The target is a DUF397 domain-containing protein from Streptosporangiaceae.

Target sequence: MERGTWHTNPIDPATLTWRKSRRSDGGNGCVEVAVADSAPADAPHKANRGPLVLIRDSENPTGPVLAFTESELRAFFDGVKDGEFDDLI

Starting minibinder sequence: MGLEKFLELLKADAKYSPLARDIRELFIGMLKNKRLRRKAEEVEKSPDKERAKRELKRAAREAGLTGISDAAFNIALFFFLLAVEIKKNS

Predicted complex (target, then binder):
């Protein structure tokens, strides 16, 4: 019935395991990624959306966090692979 | 489809997140503005990545993309360069 959002505190990003992206290995990692089961305070509209991929600037680990569902990220990857990026050149 | 859906998701998230708004604007800028796109690609290749990032930020401001946080720059750049690499390897 109710999904329990009123009983779920926002995830604290400091409690998560953050990995630097392989794309960032060219000297200085800029982005870190973590998986969370609940939304951070920065993305309350994604509470109870299932697992979230959280993304932050590794140079500002206390800064804001962007959250995507796995399907949202898959849409990005699929769009690039399908050549949708080419339409803008 | 995928890219268009990605941009629509960021647009929807922008109601809740200035970060999402700024990332969307930068990503569109790097797609549509040749100078900005070239500056973004130069960051990956530069021996001095911090200087290359400063030059990208200056170019963005000159293109009207002002008031954008460093976090938005780093994340938008991450997604843009990821897209470039995926395209190269497809």

All structures and outcomes below are computed predictions that have not been checked by experiment.

## Mutant 1: E4→L/F80→D

The predicted binding call for E4→L/F80→D is no change, so the starting design remains the parent sequence. Binder E4 only grazes target E84, and leucine gives that up. Binder F80 has no steady partner, while aspartate just reaches target L88 and I89. Both positions appear peripheral.

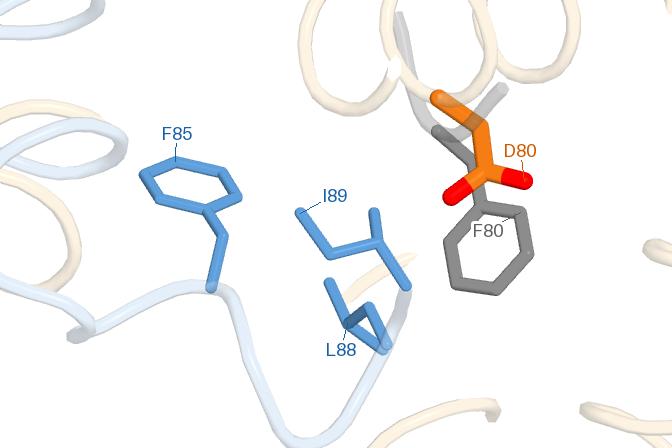
F80→D near target F85, L88 and I89, with the old side chain gray, the new one orange and target residues blue. Throughout, dashed lines are the polar contacts of just the one model drawn; the description keeps to bonds found in a majority of the models.

## Mutant 2: K49→L/D70→R

Carrying K49→L/D70→R, the binder is predicted to bind about as well as the parent sequence, which is kept. Position 49 trades its contact with target G26 for a light touch on C30. Arginine at 70 forms salt bridges with target D57 and E59, where aspartate hardly reached D57, yet the better charge match brings the pair no net benefit.

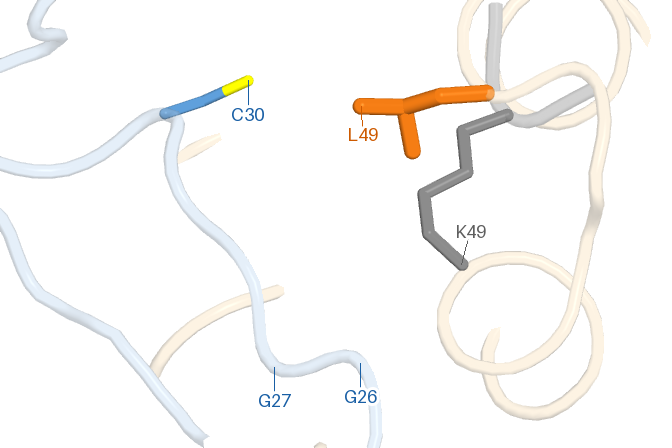
K49→L beside target G26, G27 and C30.

## Mutant 3: A71→S/S90→Q

Against the parent sequence, A71→S/S90→Q is predicted to bind tighter, and both substitutions carry forward. In binder helix 5, A71 rests against target D57; serine keeps that contact and adds hydrogen bonds to D57 and N60. At the binder's C-terminus, glutamine hydrogen-bonds to the backbone of target K81, where serine had no steady partner. Either substitution could account for the gain.

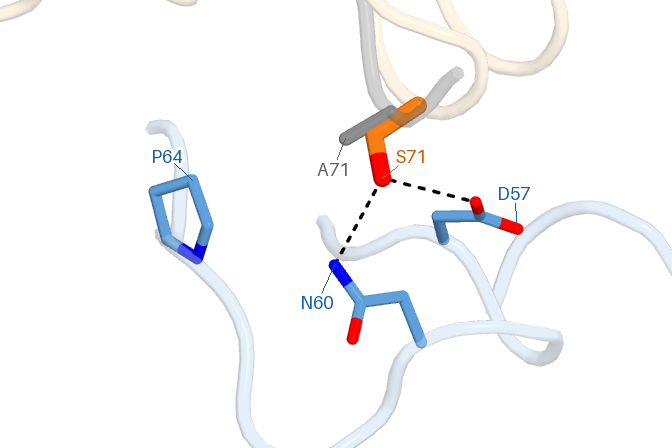
A71→S beside target D57, N60 and P64.

## Mutant 4: I75→D/F80→A

In the prediction, I75→D/F80→A looks like a far worse binder than the parent sequence and is dropped. The complex cannot be placed reliably, so the new contacts are unknown. Binder I75 lies against R56 on a target strand, whereas F80 has no steady contact. Putting a charge in place of the hydrophobic isoleucine is the likelier cause.

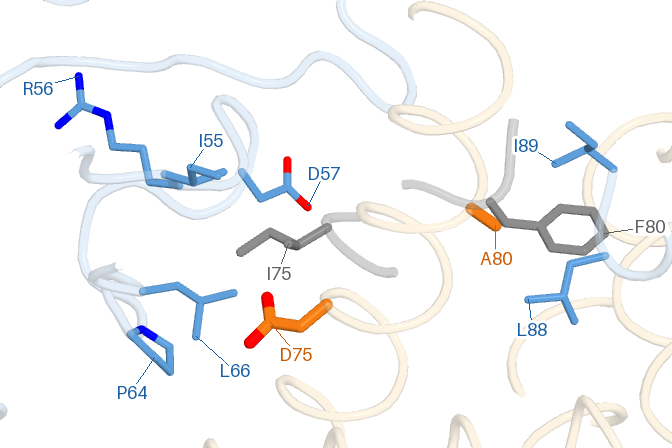
I75→D/F80→A with target I55, R56, D57, L88 and I89.

## Mutant 5: L9→H/A83→Y

For L9→H/A83→Y, the computed binding call is no change, and the parent sequence stays. Binder L9 touches target F68 and E72; histidine loses F68 but hydrogen-bonds to E72. Binder A83 fits against target V80 and F85, while tyrosine only brushes F76. The new polar contact may offset the lost packing.

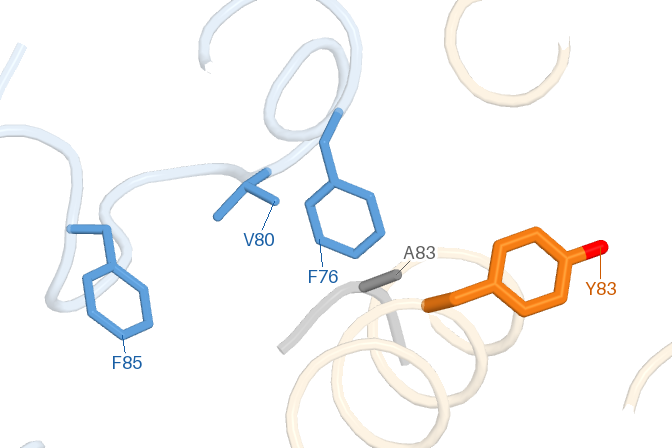
A83→Y among target F76, V80 and F85.

## Mutant 6: D13→R/I75→N

With D13→R/I75→N, the modelled interaction is far weaker than that of the parent sequence, and the mutant is discarded. No reliable bound arrangement emerges. Binder D13 normally hydrogen-bonds to target H45 and pairs with K46, so arginine could introduce repulsion. Asparagine makes binder position 75 polar where it meets the target strand. The two effects cannot be separated.

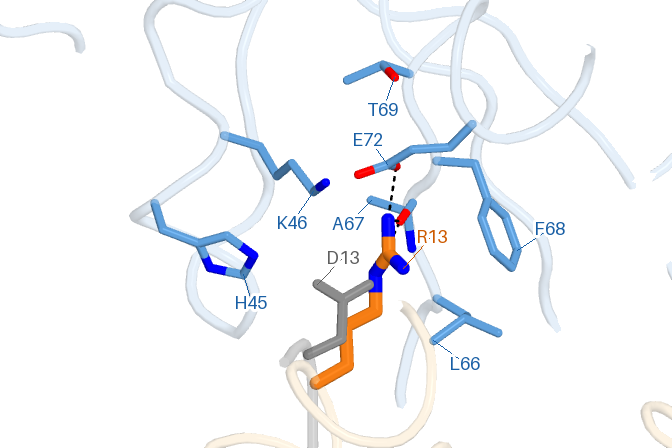
D13→R near target H45, K46, F68 and E72.

## Mutant 7: D13→E/E85→D

D13→E/E85→D and the parent sequence are predicted to bind about equally, so neither substitution is kept. Glutamate at 13 preserves the links to target H45 and K46 but approaches the like charge of E72. Aspartate at 85 stays against target R23 and adds a salt bridge. Conserving both charges probably explains the tolerance.

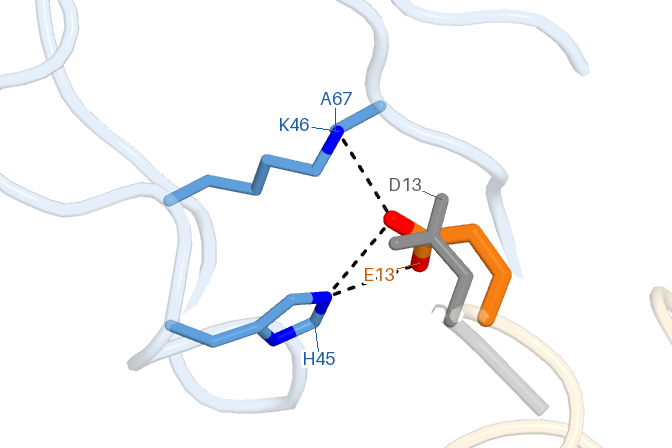
D13→E beside target H45, K46 and A67.

## Mutant 8: D13→M/L82→A

As modelled, D13→M/L82→A looks neither better nor worse than the parent sequence, which stands. Methionine exchanges the polar links to target H45 and K46 for hydrophobic contact with L66 and F68. Binder L82 meets target R23, F76 and F77, while alanine scarcely reaches F77. Packing gained at one site may compensate for packing lost at the other.

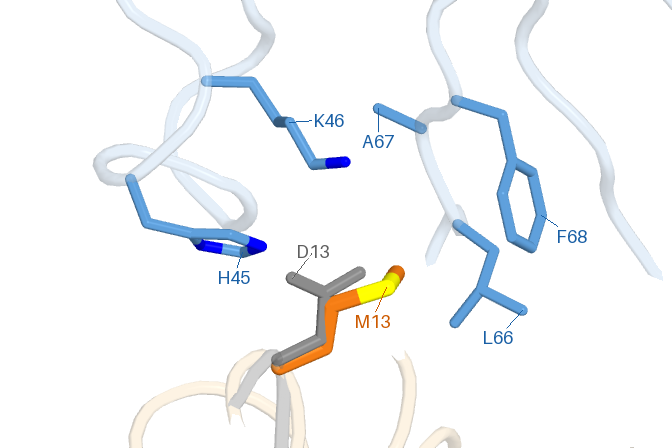
D13→M with target H45, K46, L66 and F68.

## Mutant 9: I75→W/Q90→R

The predicted call for I75→W/Q90→R is a large loss of binding, and the pair is dropped. Tryptophan extends the contact with target R56 to V31, I55, D57 and L66. Arginine hydrogen-bonds to the backbone of target V80 as well as K81, and takes over binder K87's salt bridge to target D86. These added contacts do not explain the loss. Binder S71 loses its bond to target N60, so the bulky ring may be displacing helix 5.

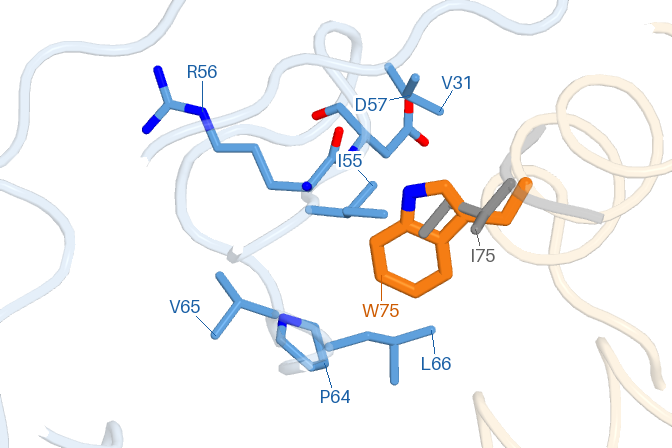
I75→W among target V31, I55, R56, D57 and L66.

## Mutant 10: A83→F

Carrying A83→F, the binder roughly matches the parent sequence in predicted affinity, and alanine stays. Phenylalanine keeps target V80 and swaps F85 for I89. Binder L3 gains contacts with target F76 and G79, while binder F27 and L31 lose target F85 and L88, respectively. This hydrophobic patch seems to accommodate the ring by rearranging.

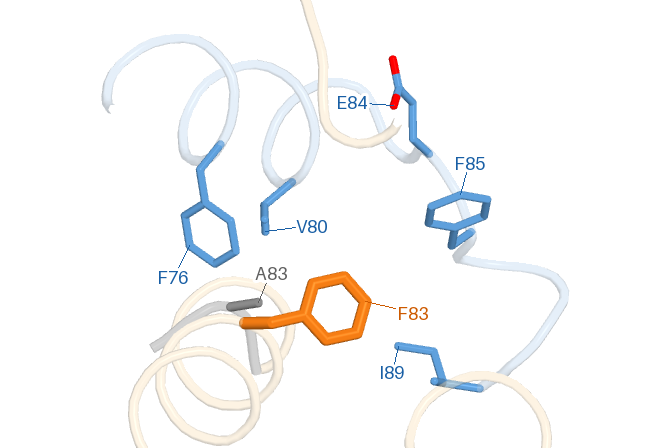
A83→F near target V80, F85 and I89.

## Mutant 11: L31→F/E50→S

Set against the parent sequence, L31→F/E50→S is expected to bind about the same and is not retained. Phenylalanine keeps leucine's contacts with target F85 and L88 and adds I89. Serine removes a negative charge near target E59 but finds no steady partner. Both changes look chemically helpful, so the contacts leave the flat result unexplained.

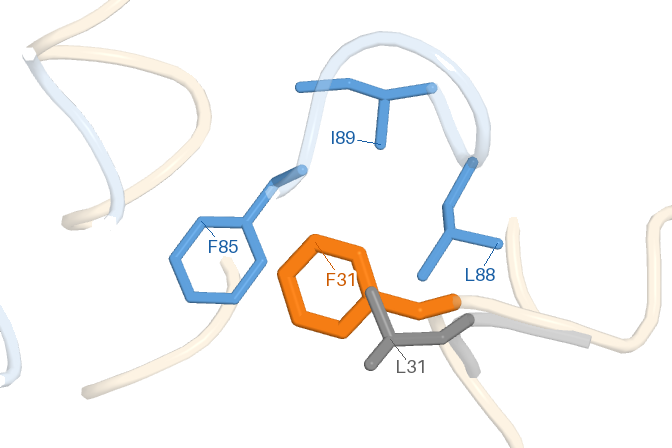
L31→F beside target F85, L88 and I89.

## Mutant 12: N74→M/I75→Y

N74→M/I75→Y looks like a far worse binder than the parent sequence in the prediction and is discarded. Methionine cannot keep asparagine's hydrogen bonds to target D57 and E59, and binder S71 also loses its bond to D57. Tyrosine stays against target R56 and hydrogen-bonds to the backbone of I55, D57 and P64. The disrupted polar network, the extra bulk at 75, or both may outweigh those new bonds.

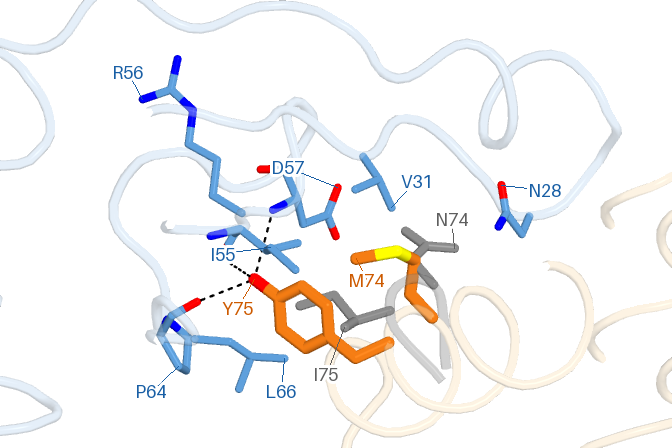
N74→M/I75→Y with target I55, R56, D57, P64 and L66.

## Mutant 13: A12→E

The computed binding call for A12→E is a gain, and this mutant becomes the parent sequence. In binder helix 1, A12 has no steady target contact, and glutamate only skims target H45. Elsewhere, binder F27 gains target L88 and binder I86 gains target K81, while some other packing is lost. The contacts offer no clear explanation, though longer-range attraction to target K46 is possible.

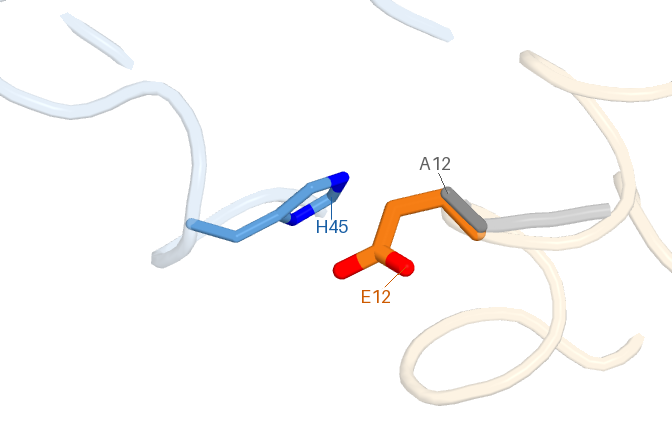
A12→E beside target H45.

## Mutant 14: M30→F/L82→D

With M30→F/L82→D, the predicted interaction is weaker than that of the parent sequence, which is kept. Position 30 loses only a marginal touch on target L88. Binder L82 sits against target F76 and F77, whereas aspartate makes faint contact with R23 and F77. Since alanine at 82 is tolerated in mutant 8, a charge beside these aromatic rings may cost more than the lost bulk.

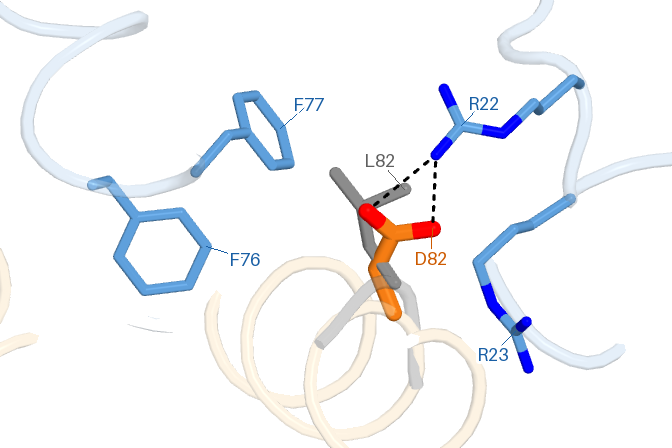
L82→D near target R23, F76 and F77.

## Mutant 15: L3→V/K53→F

Compared with the parent sequence, L3→V/K53→F is predicted to bind more weakly and is dropped. Valine retains leucine's contact with target F85. Phenylalanine at 53 leans on target N28 in place of lysine's salt bridge to E59, and binder N74 also loses its hydrogen bond to that glutamate. Losing hold of target E59 is a plausible cause, although valine may contribute.

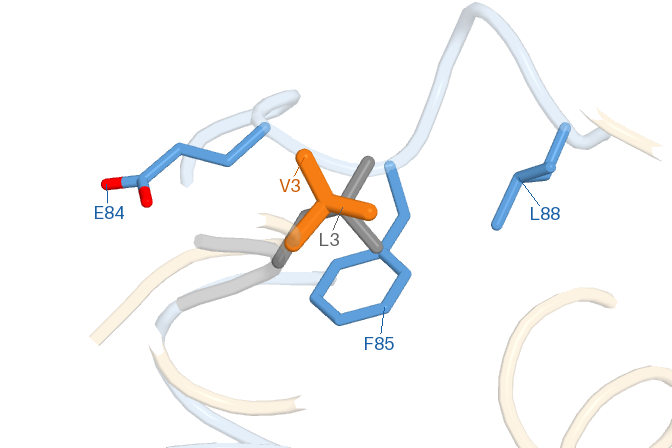
L3→V beside target E84, F85 and L88.

## Mutant 16: E44→N/S71→W

The modelled E44→N/S71→W mutant looks like a much poorer binder than the parent sequence, which stays. Position 44 gives up only a slight contact with target N28. Tryptophan at 71 lies against target D57, N60 and P64 but lacks serine's hydrogen bond to D57, and binder N74 loses its bond to target E59. The ring probably fits this polar site badly.

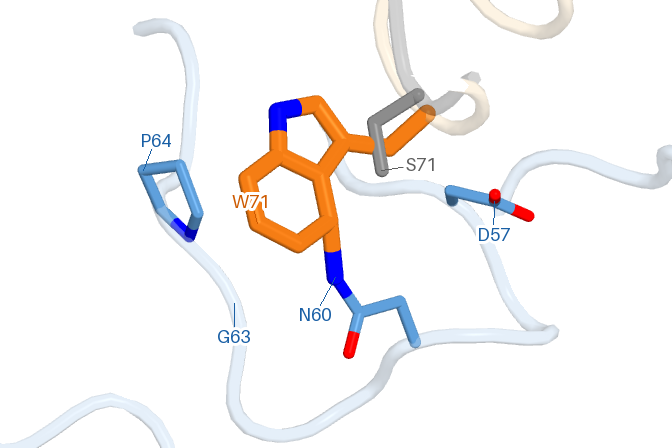
S71→W among target D57, N60, G63 and P64.

## Mutant 17: L19→F/L31→V

For L19→F/L31→V, the predicted binding call is a loss, and neither helix 2 substitution is kept. Phenylalanine adds target V65 to the existing P64 contact, while valine keeps target L88 but loses D87. Binder K53 and N74 both lose their links to target E59, suggesting that the cost may arise away from the substituted sites.

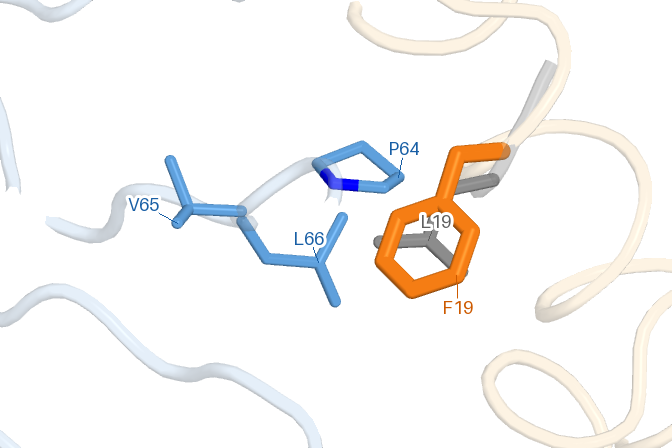
L19→F beside target P64, V65 and L66.

## Mutant 18: Y16→N/I75→N

Carrying Y16→N/I75→N, the binder forms a far weaker predicted interaction than the parent sequence, and the pair is discarded. Binder Y16 rests on target P44 and H45, and binder I75 on target I55 and R56. Both asparagines make only glancing contacts. Lost packing at either site could be responsible, though the result fits the other mutants that replace I75.

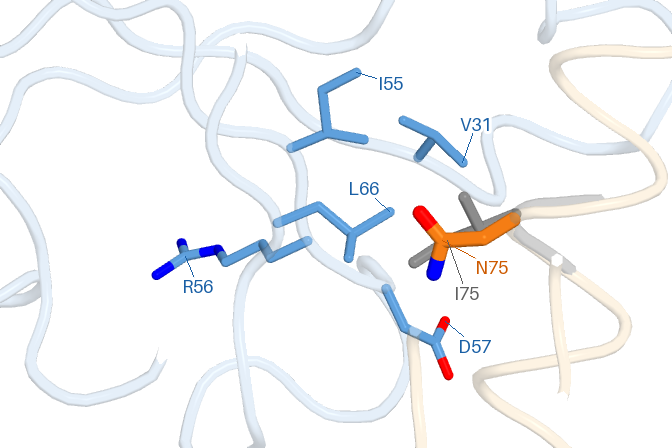
I75→N with target V31, I55, R56, D57 and L66.

## Mutant 19: L9→T/I23→V

Relative to the parent sequence, L9→T/I23→V is predicted to bind tighter, and both substitutions are kept. Threonine retains leucine's contacts with target F68 and E72. Valine settles against target L66, which isoleucine only grazed. Binder F79 and A83 regain target L73 and F85, respectively, while a few other contacts lapse. The smaller side chains may let the helices seat better, but neither can be credited alone.

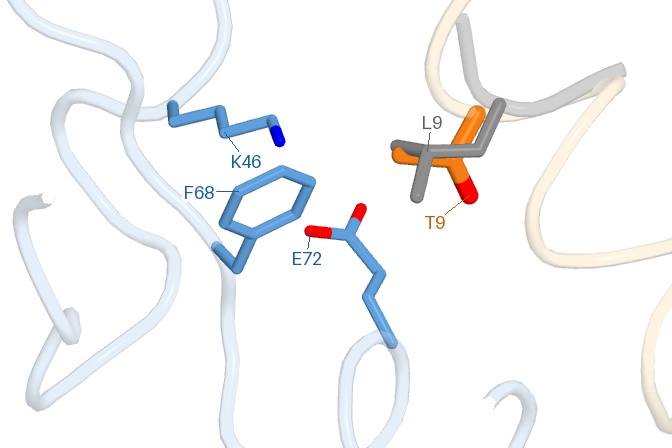
L9→T near target K46, F68 and E72.

## Resulting design

The best design combines L9→T/A12→E/I23→V/A71→S/S90→Q and is predicted to bind far better than the start.

Final sequence: MGLEKFLETLKEDAKYSPLARDVRELFIGMLKNKRLRRKAEEVEKSPDKERAKRELKRAAREAGLTGISDSAFNIALFFFLLAVEIKKNQ

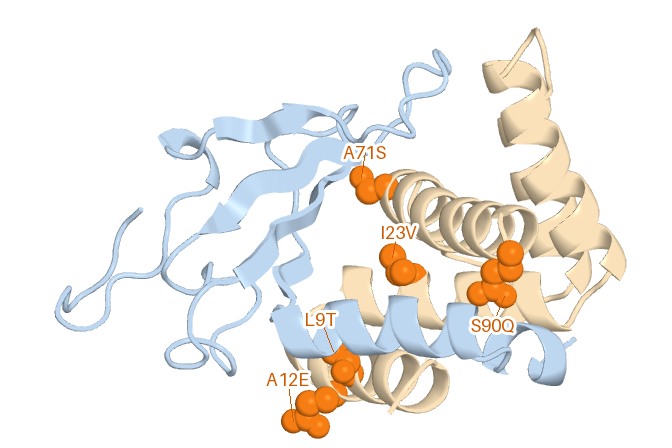
The final complex, with the target pale blue, the binder pale orange and side chains that differ from the start as orange spheres.

## What the target wants

The predictions favor a hydrophobic face on binder helix 5, with I75 against target I55 and R56, F78 against target V31, and F79, L82, A83 and I86 along the target's helical surface from L73 to F85. Isoleucine at 75 appears especially important: every polar, charged or aromatic replacement fares far worse, although each comes with a second substitution.

Beside this face, they favor polar partners for target D57, N60 and E59: a small hydrogen-bonding residue at binder 71, asparagine at 74 and lysine at 53. Binder helices 1 and 2 cover target L66 and F68 and do best with the compact T9/V23 pair and glutamate at 12. Binder D13 and Y16 engage the loop around target H45, and binder Q90 reaches the backbone of target K81.

The predictions argue against replacing I75, placing a large ring at 71, putting an acid at 82 or breaking the links to target E59. Extra aromatic bulk at binder 31 or 83 is tolerated but brings no predicted gain.